The binder covers a patch of strands and loops on a ricin B lectin domain-containing protein from Penicillium, a surface where aromatic and aliphatic side chains lie among charged ones. All structures here are modelled, and the effects on binding are estimates drawn from them, untested by experiment.

The target's sequence is: MKTFVALGALVALCHSAFGLDEGAYTIGSASLQSNKILSVNEEDGKTLSFSPDNNDGSQAWRFTRVEFDNQRDFLINSTFSGGYINCGEQRDSPCVLGDEPQIFTAELVGDNSYELVSQPSGYFLRADGEKLQIAEWDQSPDEQFVLTQVDY

The starting design, a 93-residue minibinder, is: MTLEEKVLELLKKYSSDDDDTEETDQKFKKELKEIVEENKDKPEELLKLANTVRDLAYAKMKGDDENPEFDMSPQALSWLYFVIFLLEKELKQ

In silico complex, binder last:
């Protein structure tokens, strides 16, 4: 059986950076202009969209580690409402906030750039225009997210 | 046949099928669950398989997949992650 060298290098890079730390982050899409970040609608506390950065708690997302043998698994909740991101399990299902958390595996794919994989479905978070959904992996910047730590 | 051989053959079977539908996805997941259930008493094999599939997923993501047996479509990466998550769930029980 052939061992992939790339896996060893990827694991070493993630381990040396200690992976993604717990904390609050903005979530920007690599496919949108850098000034648009994931936001919760302040009126309903549930609807998600990418909108210009306004330094608001509605745009700050708490990443909390889940106790797995994998250091990359997180729950993601709004610092504004406390609701958890949940995208269901079906292809192209939209992401909303609610009481039922979902586990996301954060895979580092570039400089502070991540792909976020929904458990248990294996579907990836995708920016579809200014909306957030899950989808099959498609090698596009729509499924890559820039996570920038913030104080919240 | 080992657990690893069964699951890798299943992945090859479905990745060679150009029909990328919800029906195909559900068939793959059903057959995978049956294989994992048949092997739930073999935690060392489950762990070894999870590691192998994670290696494949990383190679696929980076475009470095040199294993010709797994010339999988880009969508198959979601299937690899489904395998990983199912095995991790079983190992936690």
């Amino acid at each position: 059986m052939k061992t992939f060298v790339a896996l060893g290098a990827l694991v070493a890079l993630c381990h040396s950076a200690f992976g993604l730390d717990e904390g609050a982050y903005t979530i920007g899409s690599a496919s949108l202009q850098s000034n648009k970040i994931l936001s919760v609608n302040e009126e309903d506390g549930k609807t998600l969209s990418f909108s210009p950065d306004n330094n608001d708690g509605s745009q700050a997302w708490r990443f909390t580690r889940v106790e797995f043998d994998n250091q990359r698994d997180f729950l993601i909740n709004s610092t504004f409402s406390g609701g958890y991101i949940n995208c269901g399990e079906q292809r192209d299902s939209p992401c909303v906030l609610g009481d039922e958390p979902q586990i996301f595996t954060a895979e580092l794919v570039g400089d502070n750039s991540y792909e976020l994989v929904s458990q248990p479905s294996g579907y990836f978070l995708r920016a579809d225009g200014e909306k957030l959904q899950i989808a099959e992996w498609d090698q596009s910047p729509d499924e890559q997210f820039v996570l920038t730590q913030v104080d919240y | 046949m080992t657990l690893e051989e069964k699951v890798l053959e299943l992945l090859k079977k479905y990745s060679s099928d150009d029909d990328d539908t919800e029906e195909t996805d559900q068939k793959f997941k059903k057959e995978l669950k049956e294989i994992v259930e048949e092997n739930k008493d073999k935690p060392e094999e489950l762990l070894k398989l999870a590691n192998t599939v994670r290696d494949l997923a990383y190679a696929k993501m980076k475009g470095d997949d040199e294993n010709p047996e797994f010339d999988m479509s880009p969508q198959a990466l979601s299937w690899l992650y489904f395998v990983i998550f199912l095995l991790e769930k079983e190992l936690k029980q």

The binder's helices 3 and 4 lie across the target's E107, V117, F124 and W137 and the stretch from Q119 to Y123, while helix 2 and the loop before it reach Y123 and R91. Each trial mutates the running best, which is initially the starting design.

Is E to R at position 4 a favourable mutation for binding? It is predicted to be neutral, and the starting design stays. This helix 1 position makes no lasting contact with the target as either residue, which probably explains why reversing its charge matters so little.

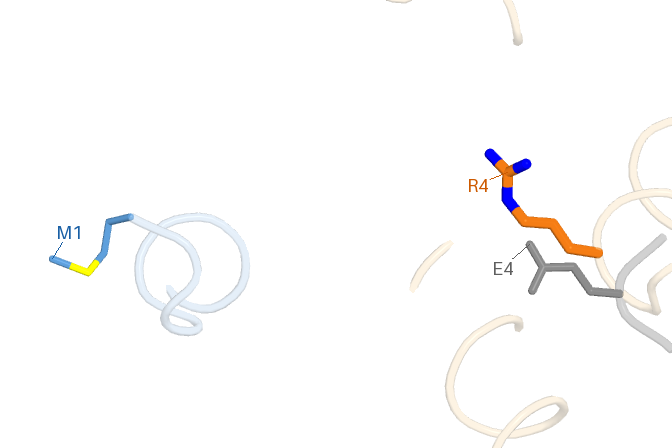
E to R at binder position 4 near the target's M1, with the old side chain gray, the new one orange and target residues blue. Each close-up shows one of several predicted models, with close polar atoms joined by dashes; the text counts only contacts that most of the models share.

Is the variant with M to Q at position 61 and F to R at position 85 worse than the running best? Yes, its predicted binding is far worse. The binder's M61, in helix 3, rests against the target's E107, V109 and E115, while F85, in helix 4, covers T105, V117, Q119, P120 and G122. With both hydrophobic side chains made polar, the binder cannot be placed reliably. The pair does not reveal each mutation's share.

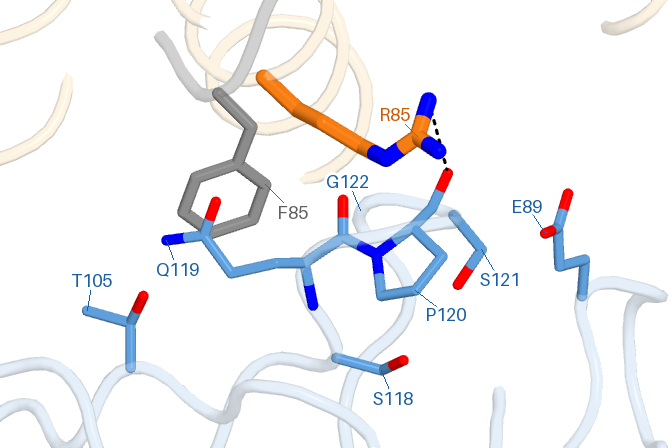
F to R at binder position 85, with target residues including T105, Q119, P120 and G122.

Does S to N at position 78 make a tighter or a looser binder? Tighter, by prediction, and it becomes the running best. In helix 4, serine hydrogen bonds to the backbone of the target's G122 and W137 and touches Y123. Asparagine keeps all this and also reaches E136. Its longer polar side chain seems to fill the site better, even though the binder's R54 loses its salt bridge to the target's E107.

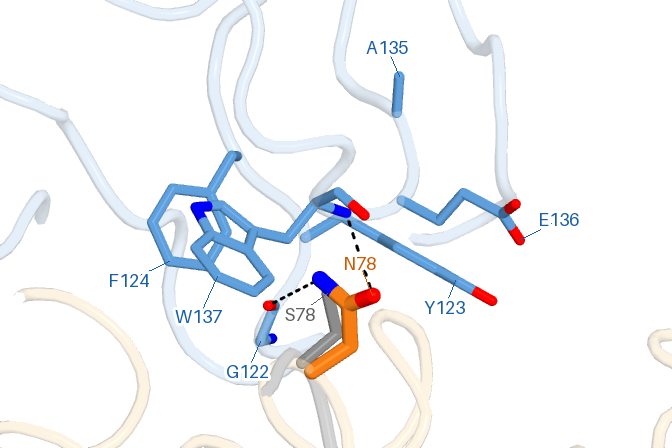
S to N at binder position 78, with the target's G122, Y123, E136 and W137.

Can I make Y to H at position 81 without worrying about binding? No, binding is expected to drop sharply. The tyrosine, in helix 4, hydrogen bonds to the target's E107 and lies against E107, V117 and F124. With histidine, no dependable arrangement of the complex emerges. The smaller, more polar ring probably cannot both cover the hydrophobic surface and reach the glutamate.

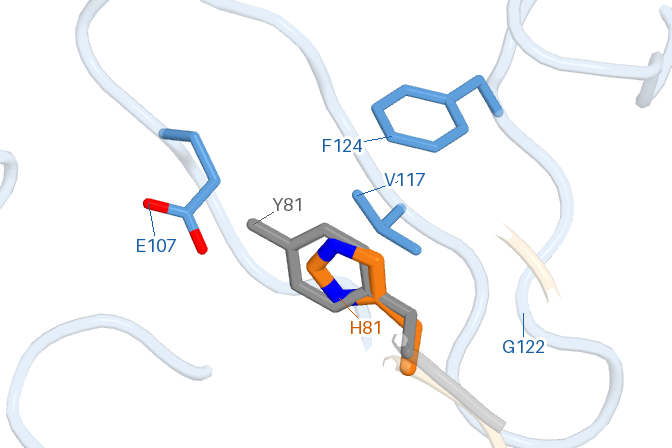
Y to H at binder position 81, with the target's E107, V117, G122 and F124.

Would E to K at position 88 be a favourable mutation? In the prediction it neither helps nor harms, so it is not kept. This helix 4 glutamate sits near the like charge of the target's D73, whereas lysine forms salt bridges with D69 and D73. The better charge match brings no evident gain, perhaps because water weakens such pairs at the edge of an interface.

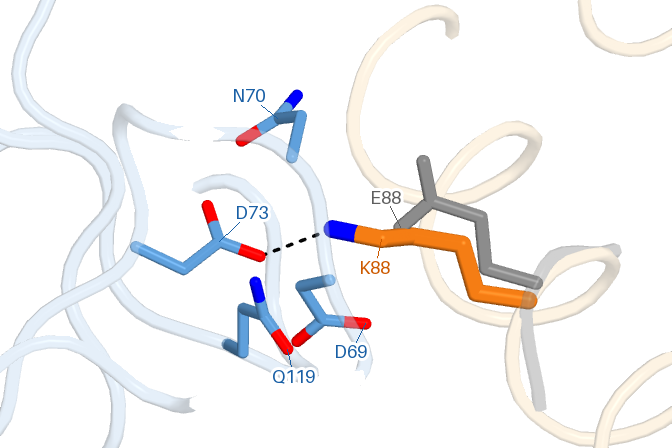
E to K at binder position 88, with the target's D69, N70, D73 and Q119.

Is the variant with F to M at position 85 a worse binder? Yes, it is computed to be much worse. Methionine still meets the target's V117 and Q119 but gives up phenylalanine's contacts with T105, P120 and G122. A new salt bridge from the binder's K92 to the target's E67 does not compensate. Hydrophobicity alone seems insufficient here, where a flat ring covers more surface than a flexible chain.

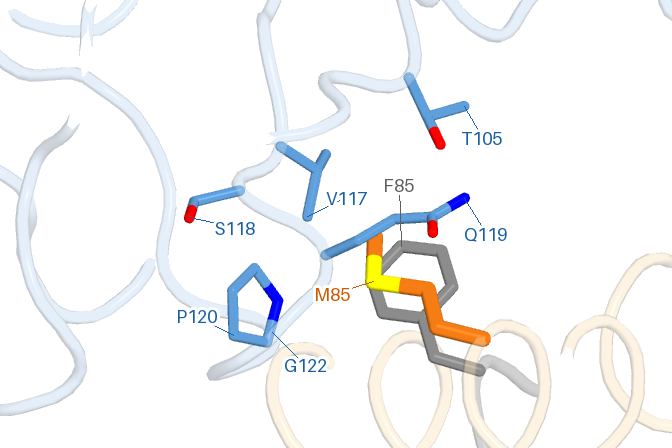
F to M at binder position 85, with target residues including T105, V117, Q119 and P120.

Do E to D at position 22 and K to Y at position 92 tighten or loosen binding? Neither: predicted affinity roughly matches the running best, which stays. In helix 2, the glutamate only brushes the target's Q90, R91 and Y123, while aspartate forms a salt bridge with R91. In helix 4, the lysine's contact with the target's F68 gives way to a tyrosine that touches and hydrogen bonds to D69. These outlying contacts may be worth little, or their effects may cancel.

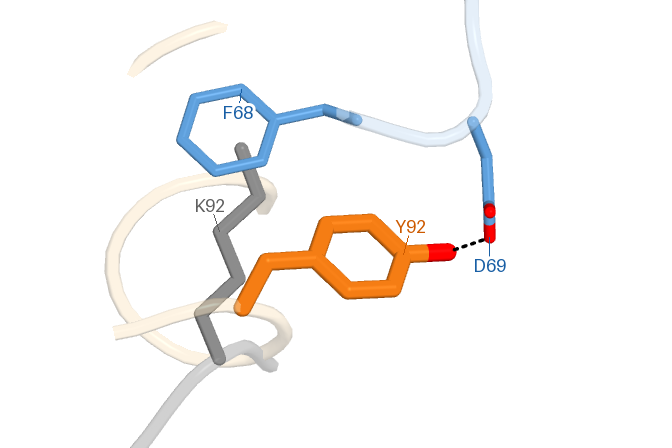
K to Y at binder position 92, with the target's F68 and D69.

Can I use Y to R at position 81 without losing binding? No, a large loss is predicted. Arginine replaces the hydrogen bond to the target's E107 with a salt bridge and touches V117, G122 and F124. However, the binder's neighbouring F85 comes away from T105, V117 and G122. A charge pair apparently cannot replace an aromatic ring that suits this surface and may also help seat F85.

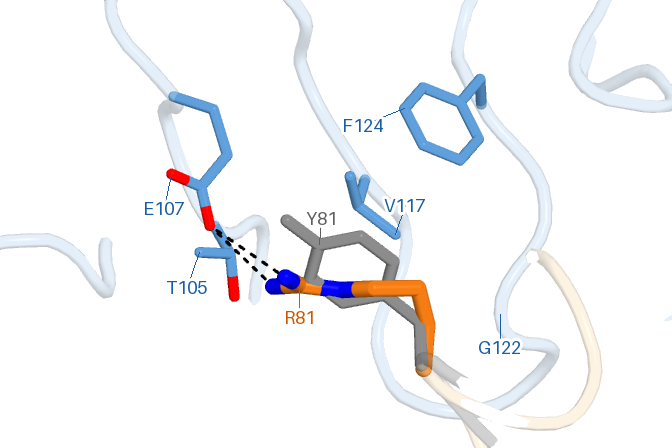
Y to R at binder position 81, with target residues including E107, V117 and F124.

Are L to I at position 77 and F to Y at position 85 favourable together? No, the prediction is unfavourable. Isoleucine, in helix 4, keeps leucine's contacts with the target's F124 and W137, but tyrosine at 85 retains only Q119 and P120. The binder shifts, its Y58 losing a hydrogen bond to the target's R72 and its K60 leaving W137. The contacts point toward position 85, though this trial cannot separate the mutations.

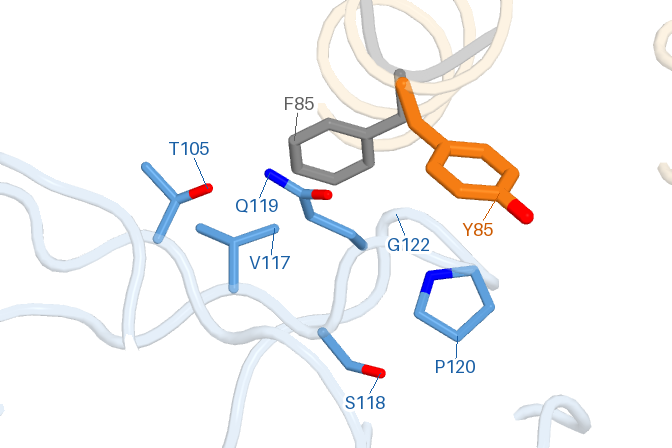
F to Y at binder position 85, with target residues including T105, V117, Q119 and P120.

Is the variant with P to W at position 74 and Y to M at position 81 worse at binding? Yes, far worse in the modelling. The helix 4 proline normally sits against the target's W137, and the tyrosine spans E107, V117 and F124. The variant finds no trustworthy placement on the target. Tryptophan may crowd the site, and methionine lacks both ring and hydroxyl, so either could be responsible.

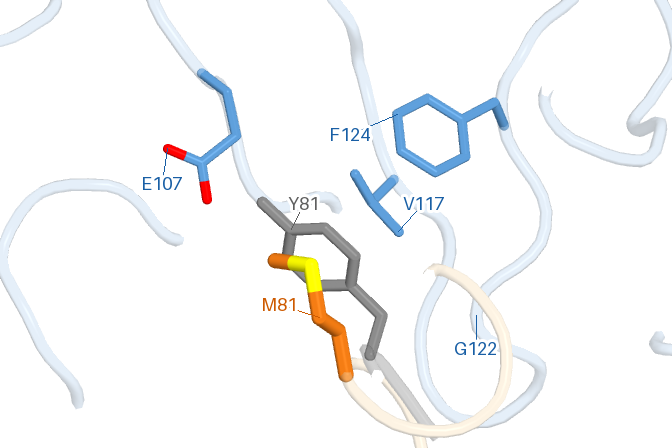
Y to M at binder position 81, overlaid on the running best's pose, with the target's E107, V117, G122 and F124.

With M to Q at position 61 alone, is the binder tighter or looser? It is predicted to be looser. In the running best, methionine touches the target's E107 and F124. Glutamine keeps E107 and hydrogen bonds to E115 but leaves F124, and the binder's Y58 loses its bond to R72. The new polar contact seems a poor exchange for hydrophobic contact with the ring.

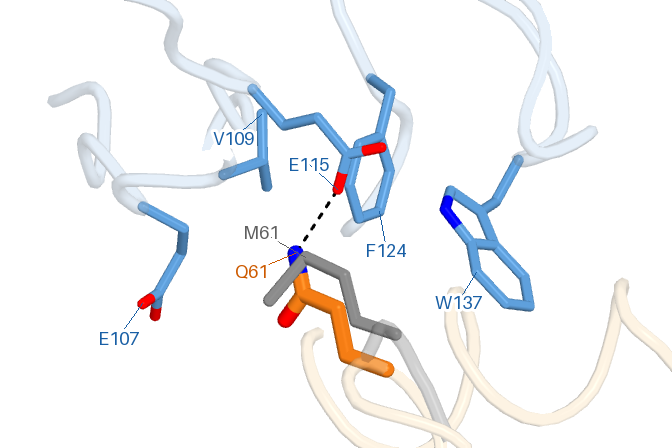
M to Q at binder position 61, with target residues including E107, E115 and F124.

Can I make F to Y at position 85 by itself and keep the binding? No, binding is expected to fall. Tyrosine again touches the target's Q119 and P120 while losing T105, V117 and G122, and the binder's Y58 and F82 lose R72 and S121 respectively. The added hydroxyl probably keeps the ring from settling in. This mutation could account for the earlier drop without any help from isoleucine at 77.

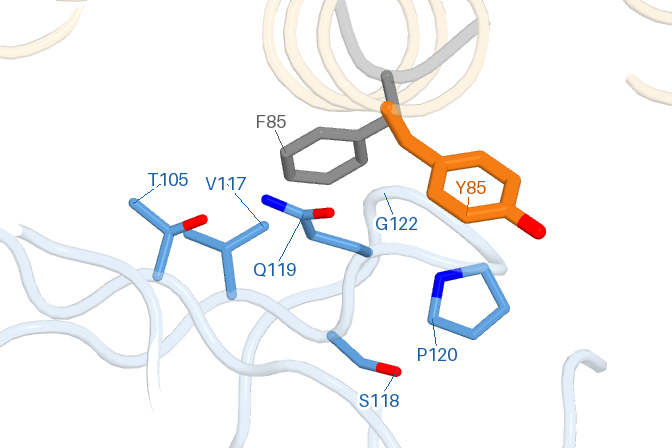
F to Y at binder position 85, with target residues including T105, V117, P120 and G122.

Is L to K at position 77 a favourable mutation? No, it is predicted to be strongly unfavourable. Lysine touches the target's F124 and W137 just as leucine does, but the binder's D20, K60 and F82 lose their respective contacts with R91, W137 and S121. A likely cause is the cost of confining a charge against this hydrophobic surface, which may unsettle the wider fit.

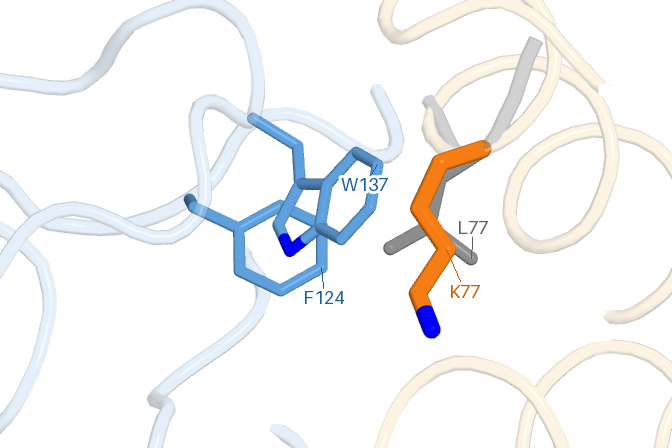
L to K at binder position 77, with the target's F124 and W137.

Is the variant with D to N at position 25 and K to A at position 62 any worse? No, its predicted binding is about equivalent, and the running best stays. In helix 2, asparagine preserves aspartate's hydrogen bond to the target's Y123, suggesting that the bond needs no charge. In helix 3, the lysine only grazes the target's L108, so alanine gives up little by losing touch.

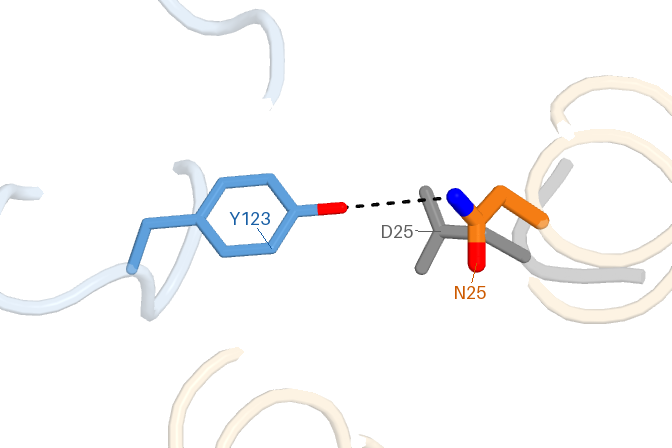
D to N at binder position 25, with the target's Y123.

Do K to R at position 29 and M to L at position 61 give a tighter or a looser binder? A tighter one is predicted, and both mutations join N78 in the running best. In helix 2, lysine only skims the target's S121 and Y123, whereas arginine hydrogen bonds to the S121 backbone. Leucine keeps methionine's contacts with E107 and F124 and adds V109 and W137, so its branched shape may fit this hydrophobic patch better. Lysine makes the same S121 bond in several earlier variants, which hints that leucine matters more, but neither mutation is tested alone.

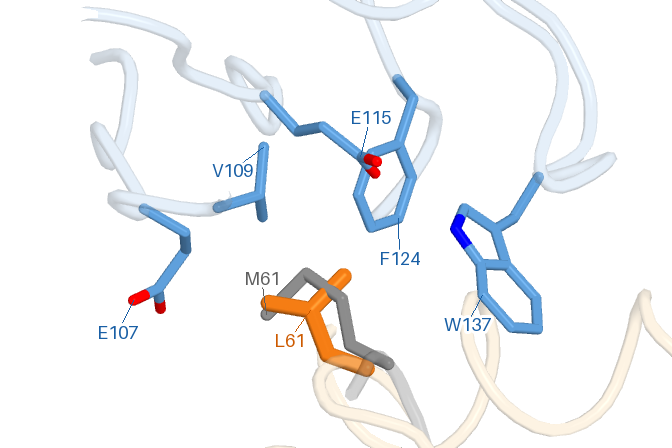
M to L at binder position 61, with target residues including E107, V109, F124 and W137.

Can I introduce L to P at position 77 without losing binding? Yes, predicted binding holds about steady, though the running best keeps leucine. Proline stays against the target's W137 but leaves F124, and the binder's L61 slips off V109. Proline often disrupts helices, yet this position lies early in helix 4, where it may be easier to accommodate.

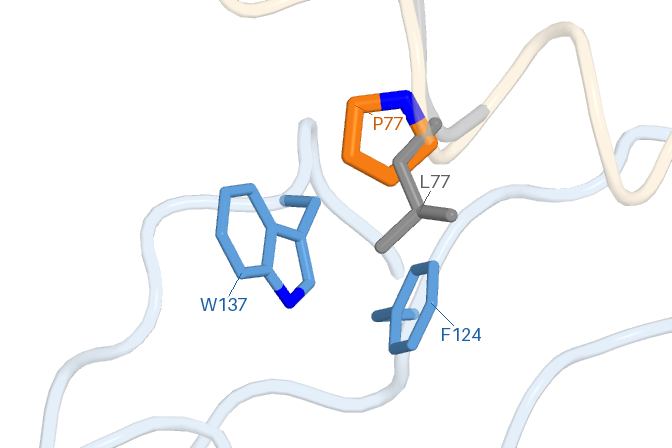
L to P at binder position 77, with the target's F124 and W137.

Would L to A at position 77 be favourable? It is computed to be neutral and is not carried forward. Like proline, alanine keeps the target's W137 and loses F124, while the binder's L61 again loses V109. Leucine's bulk appears dispensable in this design, which supports the idea that lysine's problem is its charge.

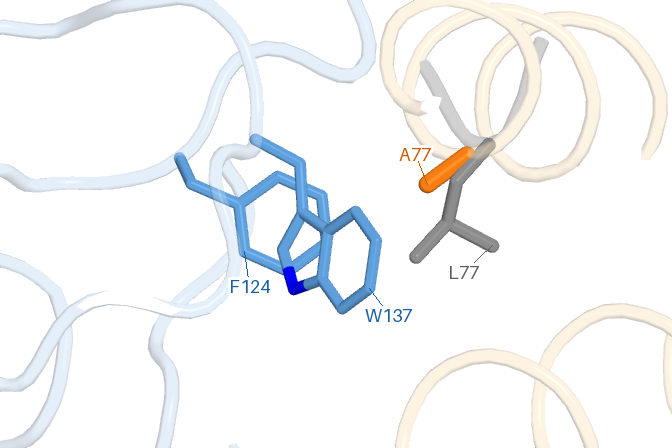
L to A at binder position 77, with the target's F124 and W137.

Is the variant with D to E at position 71 a worse binder? No, it is predicted to be about the same, and the running best stays. Neither side chain in this binder loop holds a contact with the target, so a little extra length with the same charge has nothing obvious to act on.

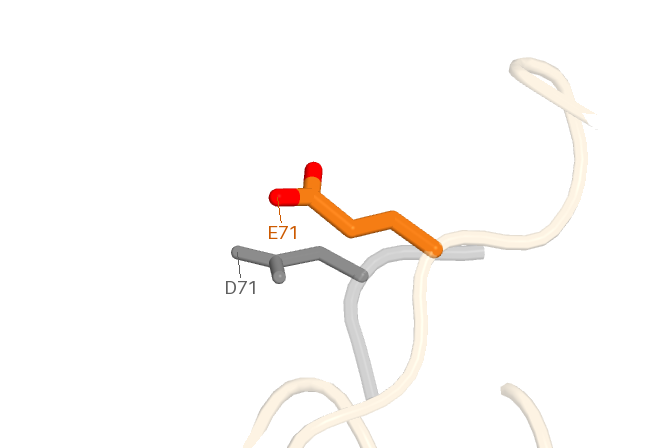
D to E at binder position 71, with no target residue close enough to be drawn.

The best design overall carries S to N at position 78, K to R at position 29 and M to L at position 61. Its interface is confidently modelled, and its predicted binding is far better than the starting design's.

Its sequence is: MTLEEKVLELLKKYSSDDDDTEETDQKFRKELKEIVEENKDKPEELLKLANTVRDLAYAKLKGDDENPEFDMSPQALNWLYFVIFLLEKELKQ

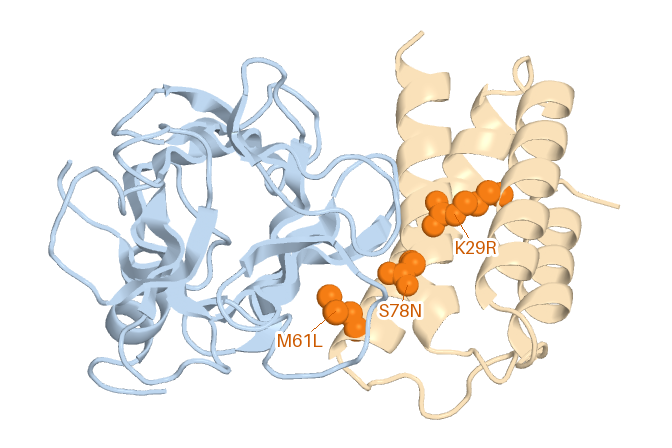
The whole final complex, with the target pale blue, the binder pale orange and the side chains that differ from the start as orange spheres.

What does this target want from a binder? The predictions favour an aromatic pair on helix 4: tyrosine at binder position 81, covering the target's V117 and F124 while hydrogen bonding to E107, and phenylalanine at 85, spread over T105, V117, Q119, P120 and G122. They also favour asparagine at 78, bonding to the backbone of G122 and W137, and a hydrophobic side chain at 61. Leucine there does best, in combination with arginine at 29 reaching the S121 backbone. Position 77, beside the target's W137, accepts small nonpolar residues as well as leucine.

The predictions argue against histidine or arginine at 81, methionine or tyrosine at 85, glutamine at 61 and lysine at 77. New salt bridges from positions 22 and 88 bring no clear computed gain, and one from 81 accompanies a large loss. The favoured binder keeps a close-fitting, uncharged core, with polar groups placed where they can hydrogen bond without displacing it.